Changes to an antibody Fv against a Myxococcota DUF6036 domain-containing protein

The binder covered a helix face of this DUF6036 protein, the loop that follows it, and a short acidic helix beyond. All structures and outcomes here came from a structural model, so they are likely but unverified predictions.

Target sequence: MVNSDFSDLLATFNAHAVEYLVVGAHALAAHGHVRATKDMDVWVRPSAENSTRVLRALAAFGAPLQDLCADDLAGPGLIFQIGVAPVRIDVITAIDGVAFSDAWLDRVEANLGGILVPVLSRHYLIVNKKASGRLQDLADVEWLVKNAR

Starting Fv: VH: DVQLQESGPSLVKPSQTLSLTCSVTGDSVSRYRWSWIRKFPGNRLEYMGYVDKNGKTGYNPSLKSRISITRDTSKNQYYLDLNSVTTEDTATYYCANNNLDYWGQGTLVTVSA VL: DIVLTQSPATLSVTPGNSVSLSCRASQSVYDELHWYQQKSHESPRLLIKYADTLESGIPSRFSGSGSGTDFTLSINSVETEDFGMYFCQQGLFKLKTFGGGTKLEIK

Computed backbone of the complex, before any changes:
Amino acid sequence: MVNSDFSDLLATFNAHAVEYLVVGAHALAAHGHVRATKDMDVWVRPSAENSTRVLRALAAFGAPLQDLCADDLAGPGLIFQIGVAPVRIDVITAIDGVAFSDAWLDRVEANLGGILVPVLSRHYLIVNKKASGRLQDLADVEWLVKNAR
Amino acid sequence: DVQLQESGPSLVKPSQTLSLTCSVTGDSVSRYRWSWIRKFPGNRLEYMGYVDKNGKTGYNPSLKSRISITRDTSKNQYYLDLNSVTTEDTATYYCANNNLDYWGQGTLVTVSA
Amino acid sequence: DIVLTQSPATLSVTPGNSVSLSCRASQSVYDELHWYQQKSHESPRLLIKYADTLESGIPSRFSGSGSGTDFTLSINSVETEDFGMYFCQQGLFKLKTFGGGTKLEIK
């Protein structure tokens, strides 16, 4: 189930040619492992050019930018949160165990809320969740391995 | 709806520390990055530095040994200290938000013996 | 550090004519270039953000163009209230930079 704010943000990223990947629970759902979630995790390419596109897209979306500039998005390890639980979007510049350029080459398209978006591949979901290693992550890995189709 | 207001002395003697306060209303100092800027008599603008939501700072390299920006989140204020001033520090001082779309009214500080 | 060079330093214009102000960056700032107006005894006012996007409440006679290192602010049919200082500002880094300014004055 996709909140309209989530699809609106991603449509805005598409309109601004932002390079990003949907990761986390919504990526799992795109691969057939649907479970309840309120958060959207969006991984953006941490480069100078892409960061300016992200910032302009966030401005067009209406996100509060009072603690963000393009340089912040160009390095790994940033989490920029839009909204609060239970409806939160995290724009992030790194995930555990995976380089953006590698994941980008293996990306898959999925329909989220009526728009086509790039999603972290099944392979890199497994790599990421093994690297994160929380109990839910390892359960997700088991599902992904067993349901390889 | 965000408002910023500078306050502090209008006259400072050479070698002293210039100290200014920015009072913020309509939003919380602890949530965002906030700036200090100054305008010299020749109409040149200089970005001086910032303090972010974690209390971390960045300073213009030309001022780094003399400048300090701090905050008091309980008073919803942030501060500028500029040490060892000279007449070349005479300027109108502004506080502003991160995006520089909200500015205070500015306060003229004259450095004179 | 990024240096922003504005030209001309002073531009004299008869009201009703159109003008263009230049800002050149020492290295690419992509579209992270913003334009400000400052009139006497006022705080700077944001006119154009991201090189080409008009700020809410700014008259449509103002427009911006450019990307990378070369940027232009255009004022179509200058009005008497437009006289004052104009600054470009790069927002790419946390430490912002301003250009030296262009003074727009009546001729």
């Amino acid at each position: 189930m996709v909140n309209s704010d989530f699809s609106d943000l991603l449509a805005t990223f598409n309109a601004h040619a932002v390079e990003y990947l949907v990761v986390g629970a919504h990526a799992l759902a795109a691969h057939g492992h649907v479970r309840a979630t309120k958060d959207m995790d969006v991984w953006v390419r941490p480069s100078a050019e892409n960061s300016t596109r992200v910032l302009r897209a966030l401005a067009a979306f209406g996100a509060p930018l009072q603690d963000l500039c393009a340089d912040d998005l160009a390095g790994p390890g940033l989490i920029f949160q839009i909204g609060v639980a239970p409806v939160r979007i995290d724009v992030i510049t790194a995930i555990d165990g995976v380089a953006f350029s590698d994941a980008w080459l293996d990306r898959v398209e999925a329909n989220l809320g009526g728009i086509l978006v790039p999603v972290l591949s099944r392979h890199y979901l497994i790599v990421n969740k093994k690297a994160s290693g929380r109990l839910q992550d390892l359960a997700d890995v088991e599902w992904l391995v067993k349901n390889a189709r | 709806d965000v408002q910023l207001q500078e306050s502090g002395p209008s006259l400072v003697k050479p070698s002293q520390t210039l100290s200014l306060t920015c009072s913020v209303t309509g939003d919380s100092v602890s949530r965002y990055r906030w700036s200090w800027i100054r305008k010299f008599p020749g109409n040149r603008l200089e970005y001086m530095g910032y303090v972010d939501k974690n209390g971390k700072t960045g300073y213009n390299p030309s001022l780094k040994s003399r400048i300090s920006i701090t905050r008091d989140t309980s008073k919803n204020q942030y501060y500028l200290d500029l040490n060892s001033v000279t007449t070349e520090d005479t300027a109108t001082y502004y506080c502003a938000n991160n995006n520089l779309d909200y500015w205070g009214q500015g306060t003229l500080v004259t450095v004179s013996a | 550090d990024i240096v922003l060079t504005q030209s001309p330093a002073t531009l004299s214009v008869t009201p009703g004519n159109s003008v263009s102000l230049s800002c050149r960056a020492s290295q690419s700032v992509y579209d992270e270039l913003h334009w400000y107006q400052q009139k006497s005894h006022e705080s700077p006012r944001l006119l154009i953000k991201y090189a080409d996007t008009l700020e809410s409440g700014i008259p449509s006679r103002f427009s911006g163009s450019g990307s990378g290192t070369d940027f232009t602010l255009s004022i179509n049919s200058v009005e008497t209230e437009d006289f004052g200082m104009y600054f470009c500002q790069q927002g790419l880094f946390k430490l912002k930079t301003f250009g030296g300014g262009t003074k727009l004055e009546i001729k």

The light chain lay against the target helix from A48 to A59 and reached D71 and D72, while the heavy chain mainly held the loop from L65 to L68. Binder residues are marked heavy or light, and all others are the target's. Numbering is sequential along each chain. Each mutant was made from and compared with the reference, the best design so far.

The first mutant combined heavy Y32F, light D31N and light T53K. The tyrosine had rested against Q66, while the aspartate and threonine held R56 by a salt bridge and a hydrogen bond, respectively. Judged against the reference, its predicted hold was far looser. No reliable pose emerged. Removing an acid and adding a lysine beside the positive R56 may have been unfavorable.

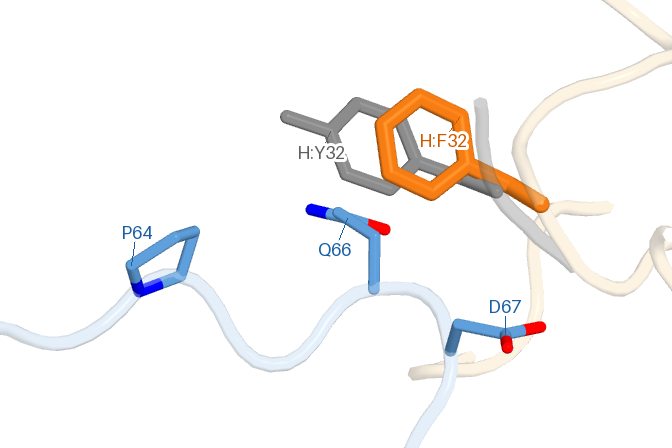
Heavy Y32F is shown with the old side chain gray, the new one orange, and target P64, Q66 and D67 blue. Each close-up shows one of several predicted models, with close polar atoms joined by dashes; the text goes by what most predictions agree on, which may be fewer bonds.

Heavy R33E replaced an arginine that formed a salt bridge with D72, lay against D67, and hydrogen-bonded through its backbone to Q66 and D67. With this change, binding was predicted to be much poorer. The binder could not be placed with confidence. Glutamate probably turned attraction to D67 and D72 into repulsion.

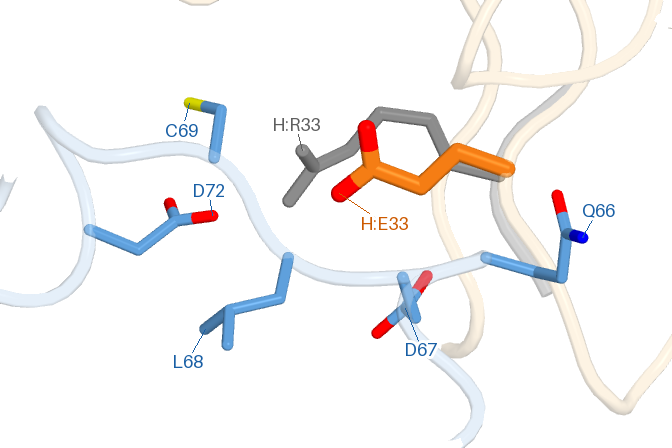
Heavy R33E is overlaid on the reference pose beside target Q66, D67 and D72.

Light E32Y, Y50L and F93L came together. The glutamate had touched T52 and A70, the tyrosine L55, R56 and A59, and the phenylalanine D71. In the model this looked like a far worse binder than the reference, and its position was uncertain. Shifting aromatic bulk along the helix may have spoiled the fit.

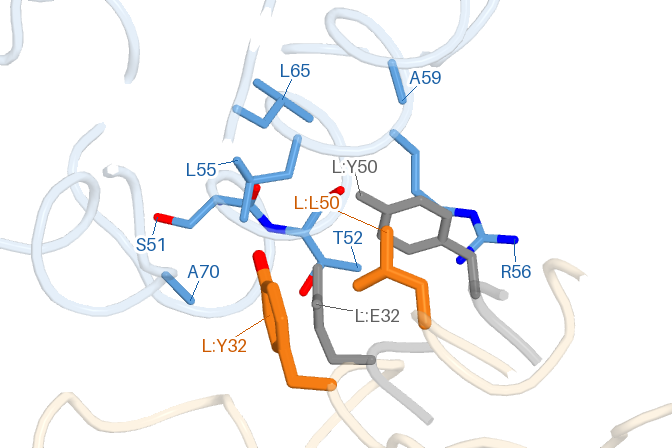
Light E32Y and Y50L are shown with target T52, L55, R56, A59 and A70.

Heavy R33Y was joined by light E32S and T53A. The arginine had engaged Q66, D67 and D72, the glutamate T52 and A70, and the threonine R56. With these in place, the binder was predicted to underperform the reference badly. There were no trustworthy contacts to inspect, but tyrosine cannot supply a salt bridge to D72, which plausibly contributed.

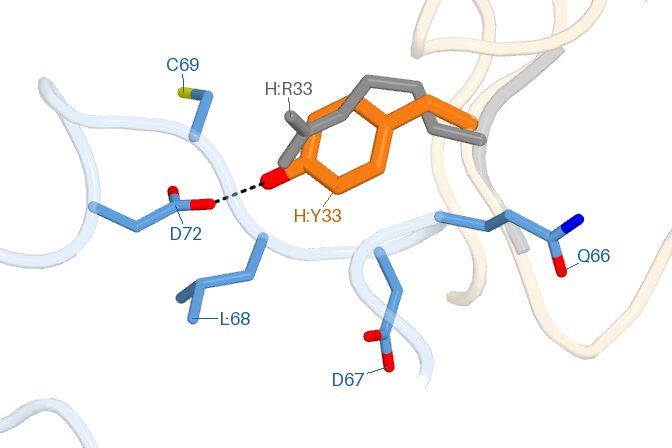
Heavy R33Y is shown with target Q66, D67 and D72.

Light Y30L, D31E and T53E altered a tyrosine lying on A48, E49 and T52, along with polar partners of R56. Predicted binding dropped steeply, leaving no dependable pose. Acids near R56 were apparently not enough. Their reach may have been unsuitable, or leucine may have covered the helix less well than a ring.

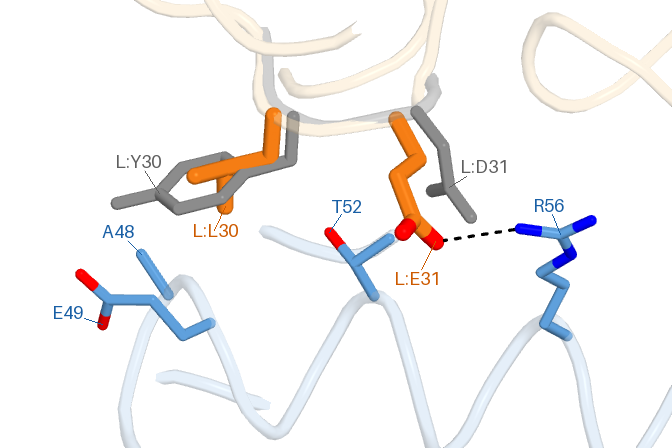
Light Y30L and D31E are shown with target A48, E49, T52 and R56.

Heavy R33W, heavy K53M and light K96I each replaced a basic residue. Heavy R33 had paired with D72 and heavy K53 with D67, while light K96 only grazed C69. The computed hold was much looser than that of the reference, and the complex was poorly defined. Hydrophobic side chains would likely have left the target's aspartates short of charged partners.

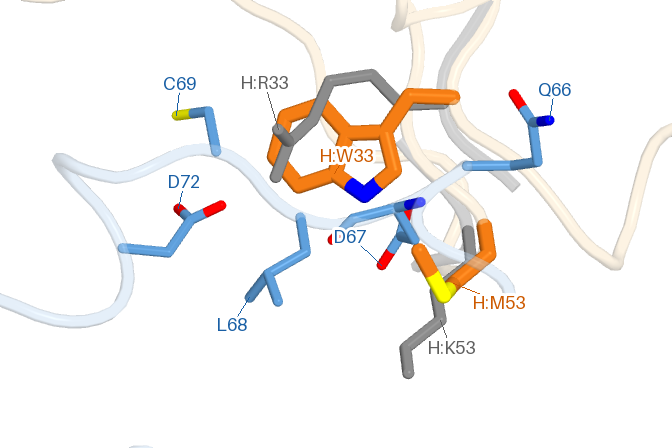
Heavy R33W and K53M are overlaid on the reference pose near target Q66, D67 and D72.

Light Y50R, D52Y and K94N followed. The tyrosine had covered L55, R56 and A59, the aspartate had paired with R56, and the lysine had lain on C69 while bridging to D71 and D72. Binding was expected to be far poorer, and the model settled on no clear arrangement. An arginine facing R56 and the loss of charge beside D71 and D72 were both plausible causes.

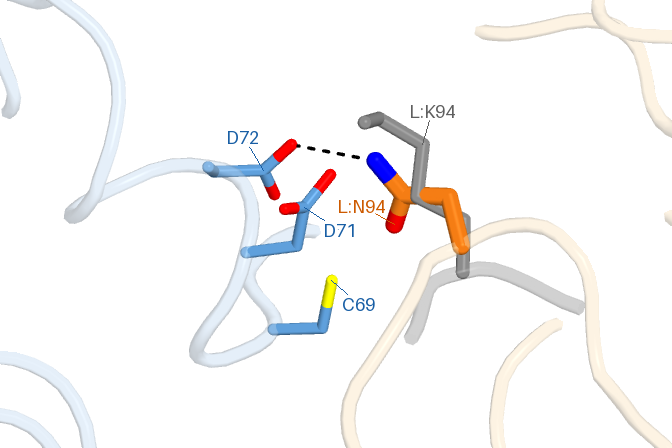
Light K94N is shown with target C69, D71 and D72.

Heavy N99L changed a CDR-H3 asparagine that only brushed L65 and Q66. In the model this mutant looked like a better binder, and it became the reference. Leucine packed against both residues, probably because a nonpolar side chain suits L65 and the carbon stem of Q66. Nearby, heavy R33 gained a hydrogen bond to the D67 backbone, and heavy K53 lost its salt bridge to D67.

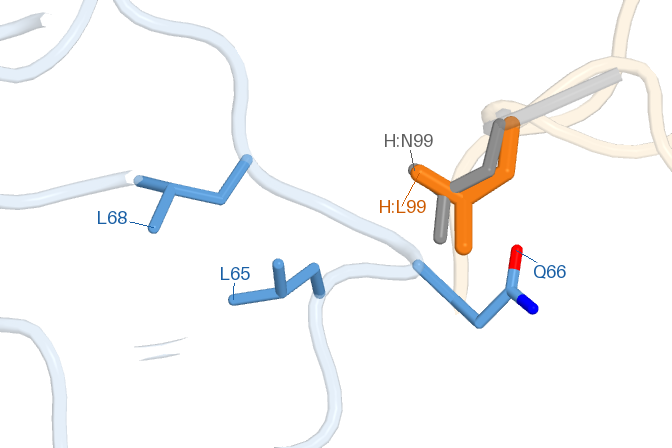
Heavy N99L is shown with target L65, Q66 and L68.

Light Y30F, E32L and F93K were made on that background. The tyrosine had touched A48, E49 and T52, the glutamate A70, and the phenylalanine D71. With these in place, the binder was predicted to outbind the reference, and all were carried forward. Light F30 and K93 kept their predecessors' contacts, while light L32 now lay against T52, L55 and R56. Light K94 added a backbone hydrogen bond to D71 and contact with D72, and light D52 lost its salt bridge to R56. Nonpolar packing on the helix and positive charge near D71 may both have helped, but neither was isolated.

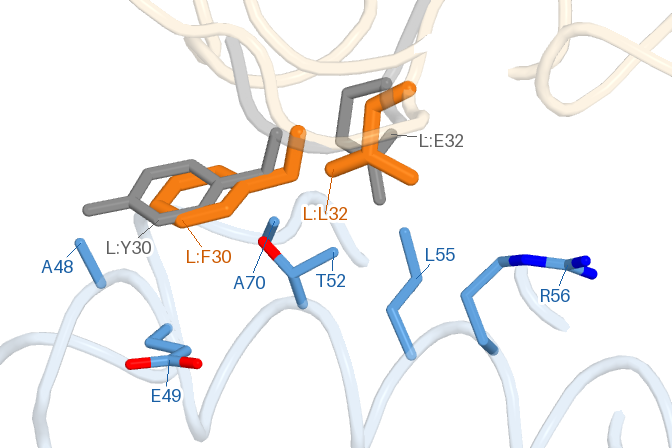
Light Y30F and E32L are shown with target A48, E49, T52, L55, R56 and A70.

Heavy R33K, heavy L99G and light L32R came next. Heavy R33 by then paired with D67 as well as D72, heavy L99 touched L65, and light L32 sat on T52, L55 and R56. Computed binding fell sharply, with no credible pose. Glycine presumably gave up the leucine's packing, the new arginine may have repelled R56, and lysine may not have reproduced the hydrogen bonding of heavy R33.

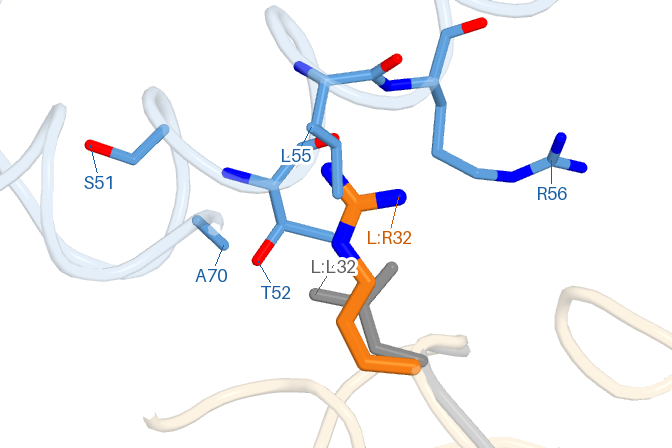
Light L32R is overlaid on the reference pose near target T52, L55 and R56.

Heavy R33L, heavy D52N and light Y50I replaced the arginine paired with D67 and D72, an aspartate just reaching D67, and the tyrosine on R56 and A59. Against the reference, the predicted hold was far looser. The placement was too uncertain to read. Loss of the arginine's charge was again a likely contributor, though losing the ring could also have mattered.

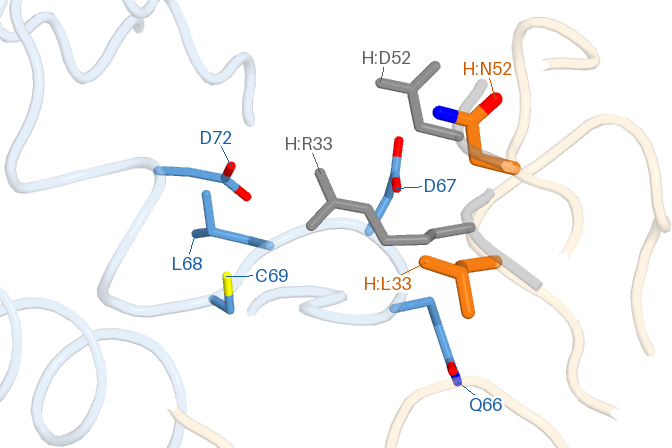
Heavy R33L and D52N are shown with target Q66, D67 and D72.

Heavy Y32H and L99M were combined with light K94A. The tyrosine had touched Q66 and the leucine L65, while the lysine lay on C69 and formed salt bridges with D71 and D72. Binding was expected to be much poorer. Histidine still met Q66 and methionine packed against L65 and Q66, but alanine only skimmed C69 and D71. Heavy R33 also lost its hydrogen bond to the D67 backbone. The contacts suggested the missing lysine as a cause, although that change was not tested alone.

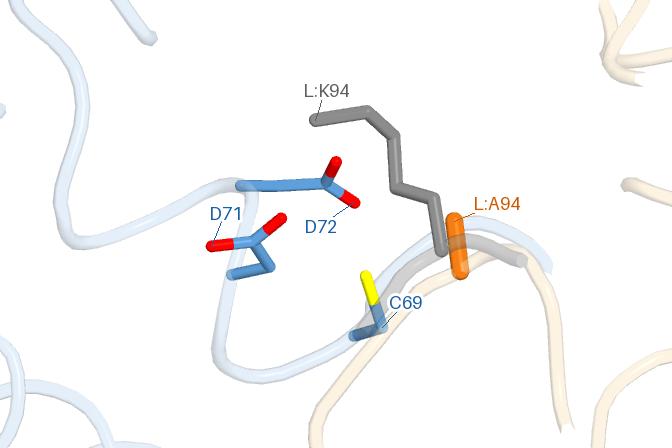
Light K94A is shown with target C69, D71 and D72.

Heavy K56N changed a CDR-H2 lysine that had no lasting contact with the target. The mutant was predicted to roughly match the reference and was not kept. Asparagine likewise stayed clear of the target, which probably explained the result. Light K94 lost its backbone hydrogen bond to D71 at no evident cost.

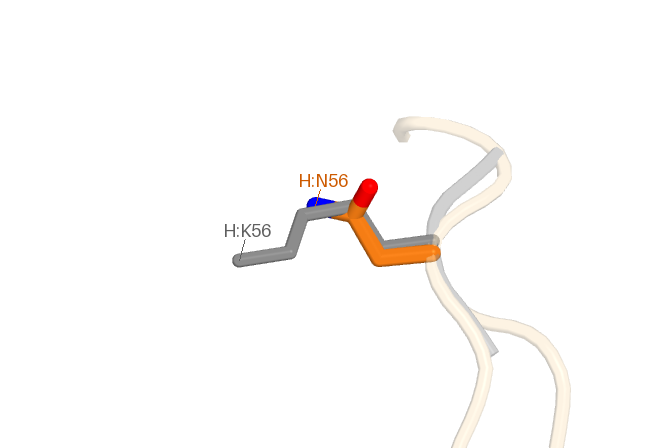
Heavy K56N is shown with no target residue near enough to draw.

Heavy R31E was combined with light D31N and Y50F. The arginine had grazed D67, the aspartate had formed a salt bridge with R56, and the tyrosine had rested on R56 and A59. As modelled, this looked like a worse binder than the reference. Heavy E31 still grazed D67 and light F50 covered L55, R56 and A59, but light N31 only brushed T52 and R56. Target R56 lost contact with light L32 and bonded to light D52 and T53. Those bonds may not have made up for the lost aspartate, and an acid near D67 may have added repulsion.

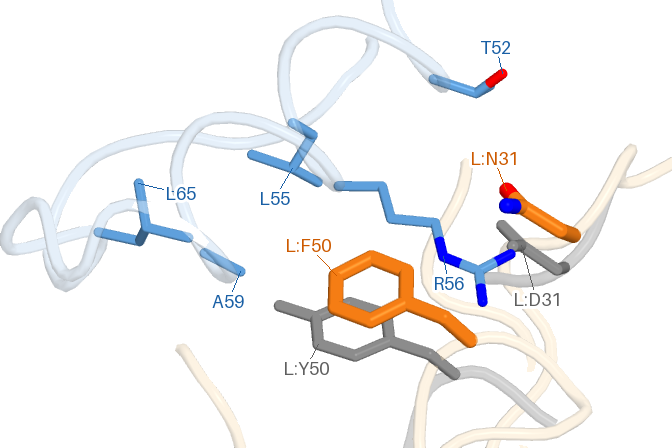
Light Y50F and D31N are shown with target T52, L55, R56 and A59.

Heavy R31N, heavy D52S and light K96R lay at the rim, where both heavy residues had only brushed D67 and the lysine had no persistent contact. Predicted binding rose, and this mutant became the reference. Heavy N31 made no steady contact, heavy S52 still grazed D67, light R96 just reached C69, and light K94 gained packing against D71. These small shifts did not clearly explain the gain, though removing an acid near D67 may have eased repulsion.

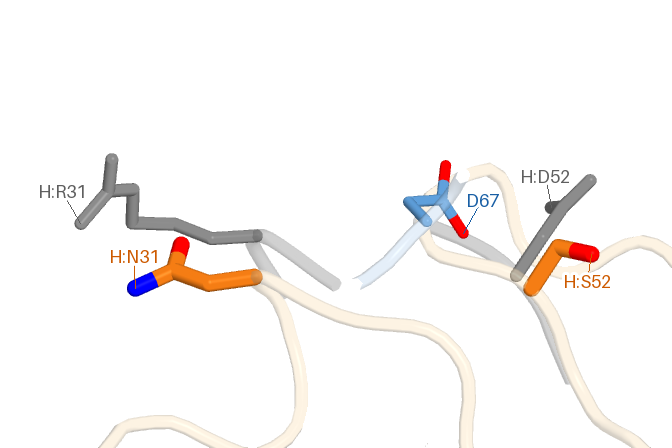
Heavy D52S and R31N are shown with target D67.

That mutant was the best overall and was predicted to bind far better than the start, with a confidently modelled interface. It carried heavy R31N, D52S and N99L, and light Y30F, E32L, F93K and K96R.

Final Fv: VH: DVQLQESGPSLVKPSQTLSLTCSVTGDSVSNYRWSWIRKFPGNRLEYMGYVSKNGKTGYNPSLKSRISITRDTSKNQYYLDLNSVTTEDTATYYCANNLLDYWGQGTLVTVSA VL: DIVLTQSPATLSVTPGNSVSLSCRASQSVFDLLHWYQQKSHESPRLLIKYADTLESGIPSRFSGSGSGTDFTLSINSVETEDFGMYFCQQGLKKLRTFGGGTKLEIK

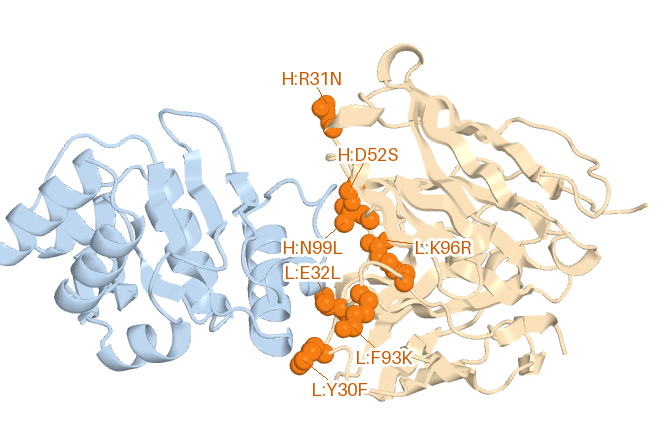
The final complex is shown with the target pale blue, the binder pale orange, and side chains that differ from the start as orange spheres.

The predictions favored positive side chains facing the target's aspartates, with heavy R33 at D67 and D72 and light K94 at D71 and D72. Heavy Y32, K53, N97 and N98 held the loop, and light L92 bonded to the D71 backbone. Beside L65 and Q66, leucine was preferred to asparagine at heavy 99, the only gain traced to a single change. On the helix, the favored combination was rings at light 30 and 50, leucine at light 32, and aspartate at light 31 paired with R56.

The predictions argued against reversing the charge of heavy R33, and every mutant that replaced it fared far worse. Less directly, since the changes came in groups, they disfavored removing the charge of light K94, replacing light D31, swapping the helix-facing rings for non-aromatic side chains, and placing positive charge beside target R56.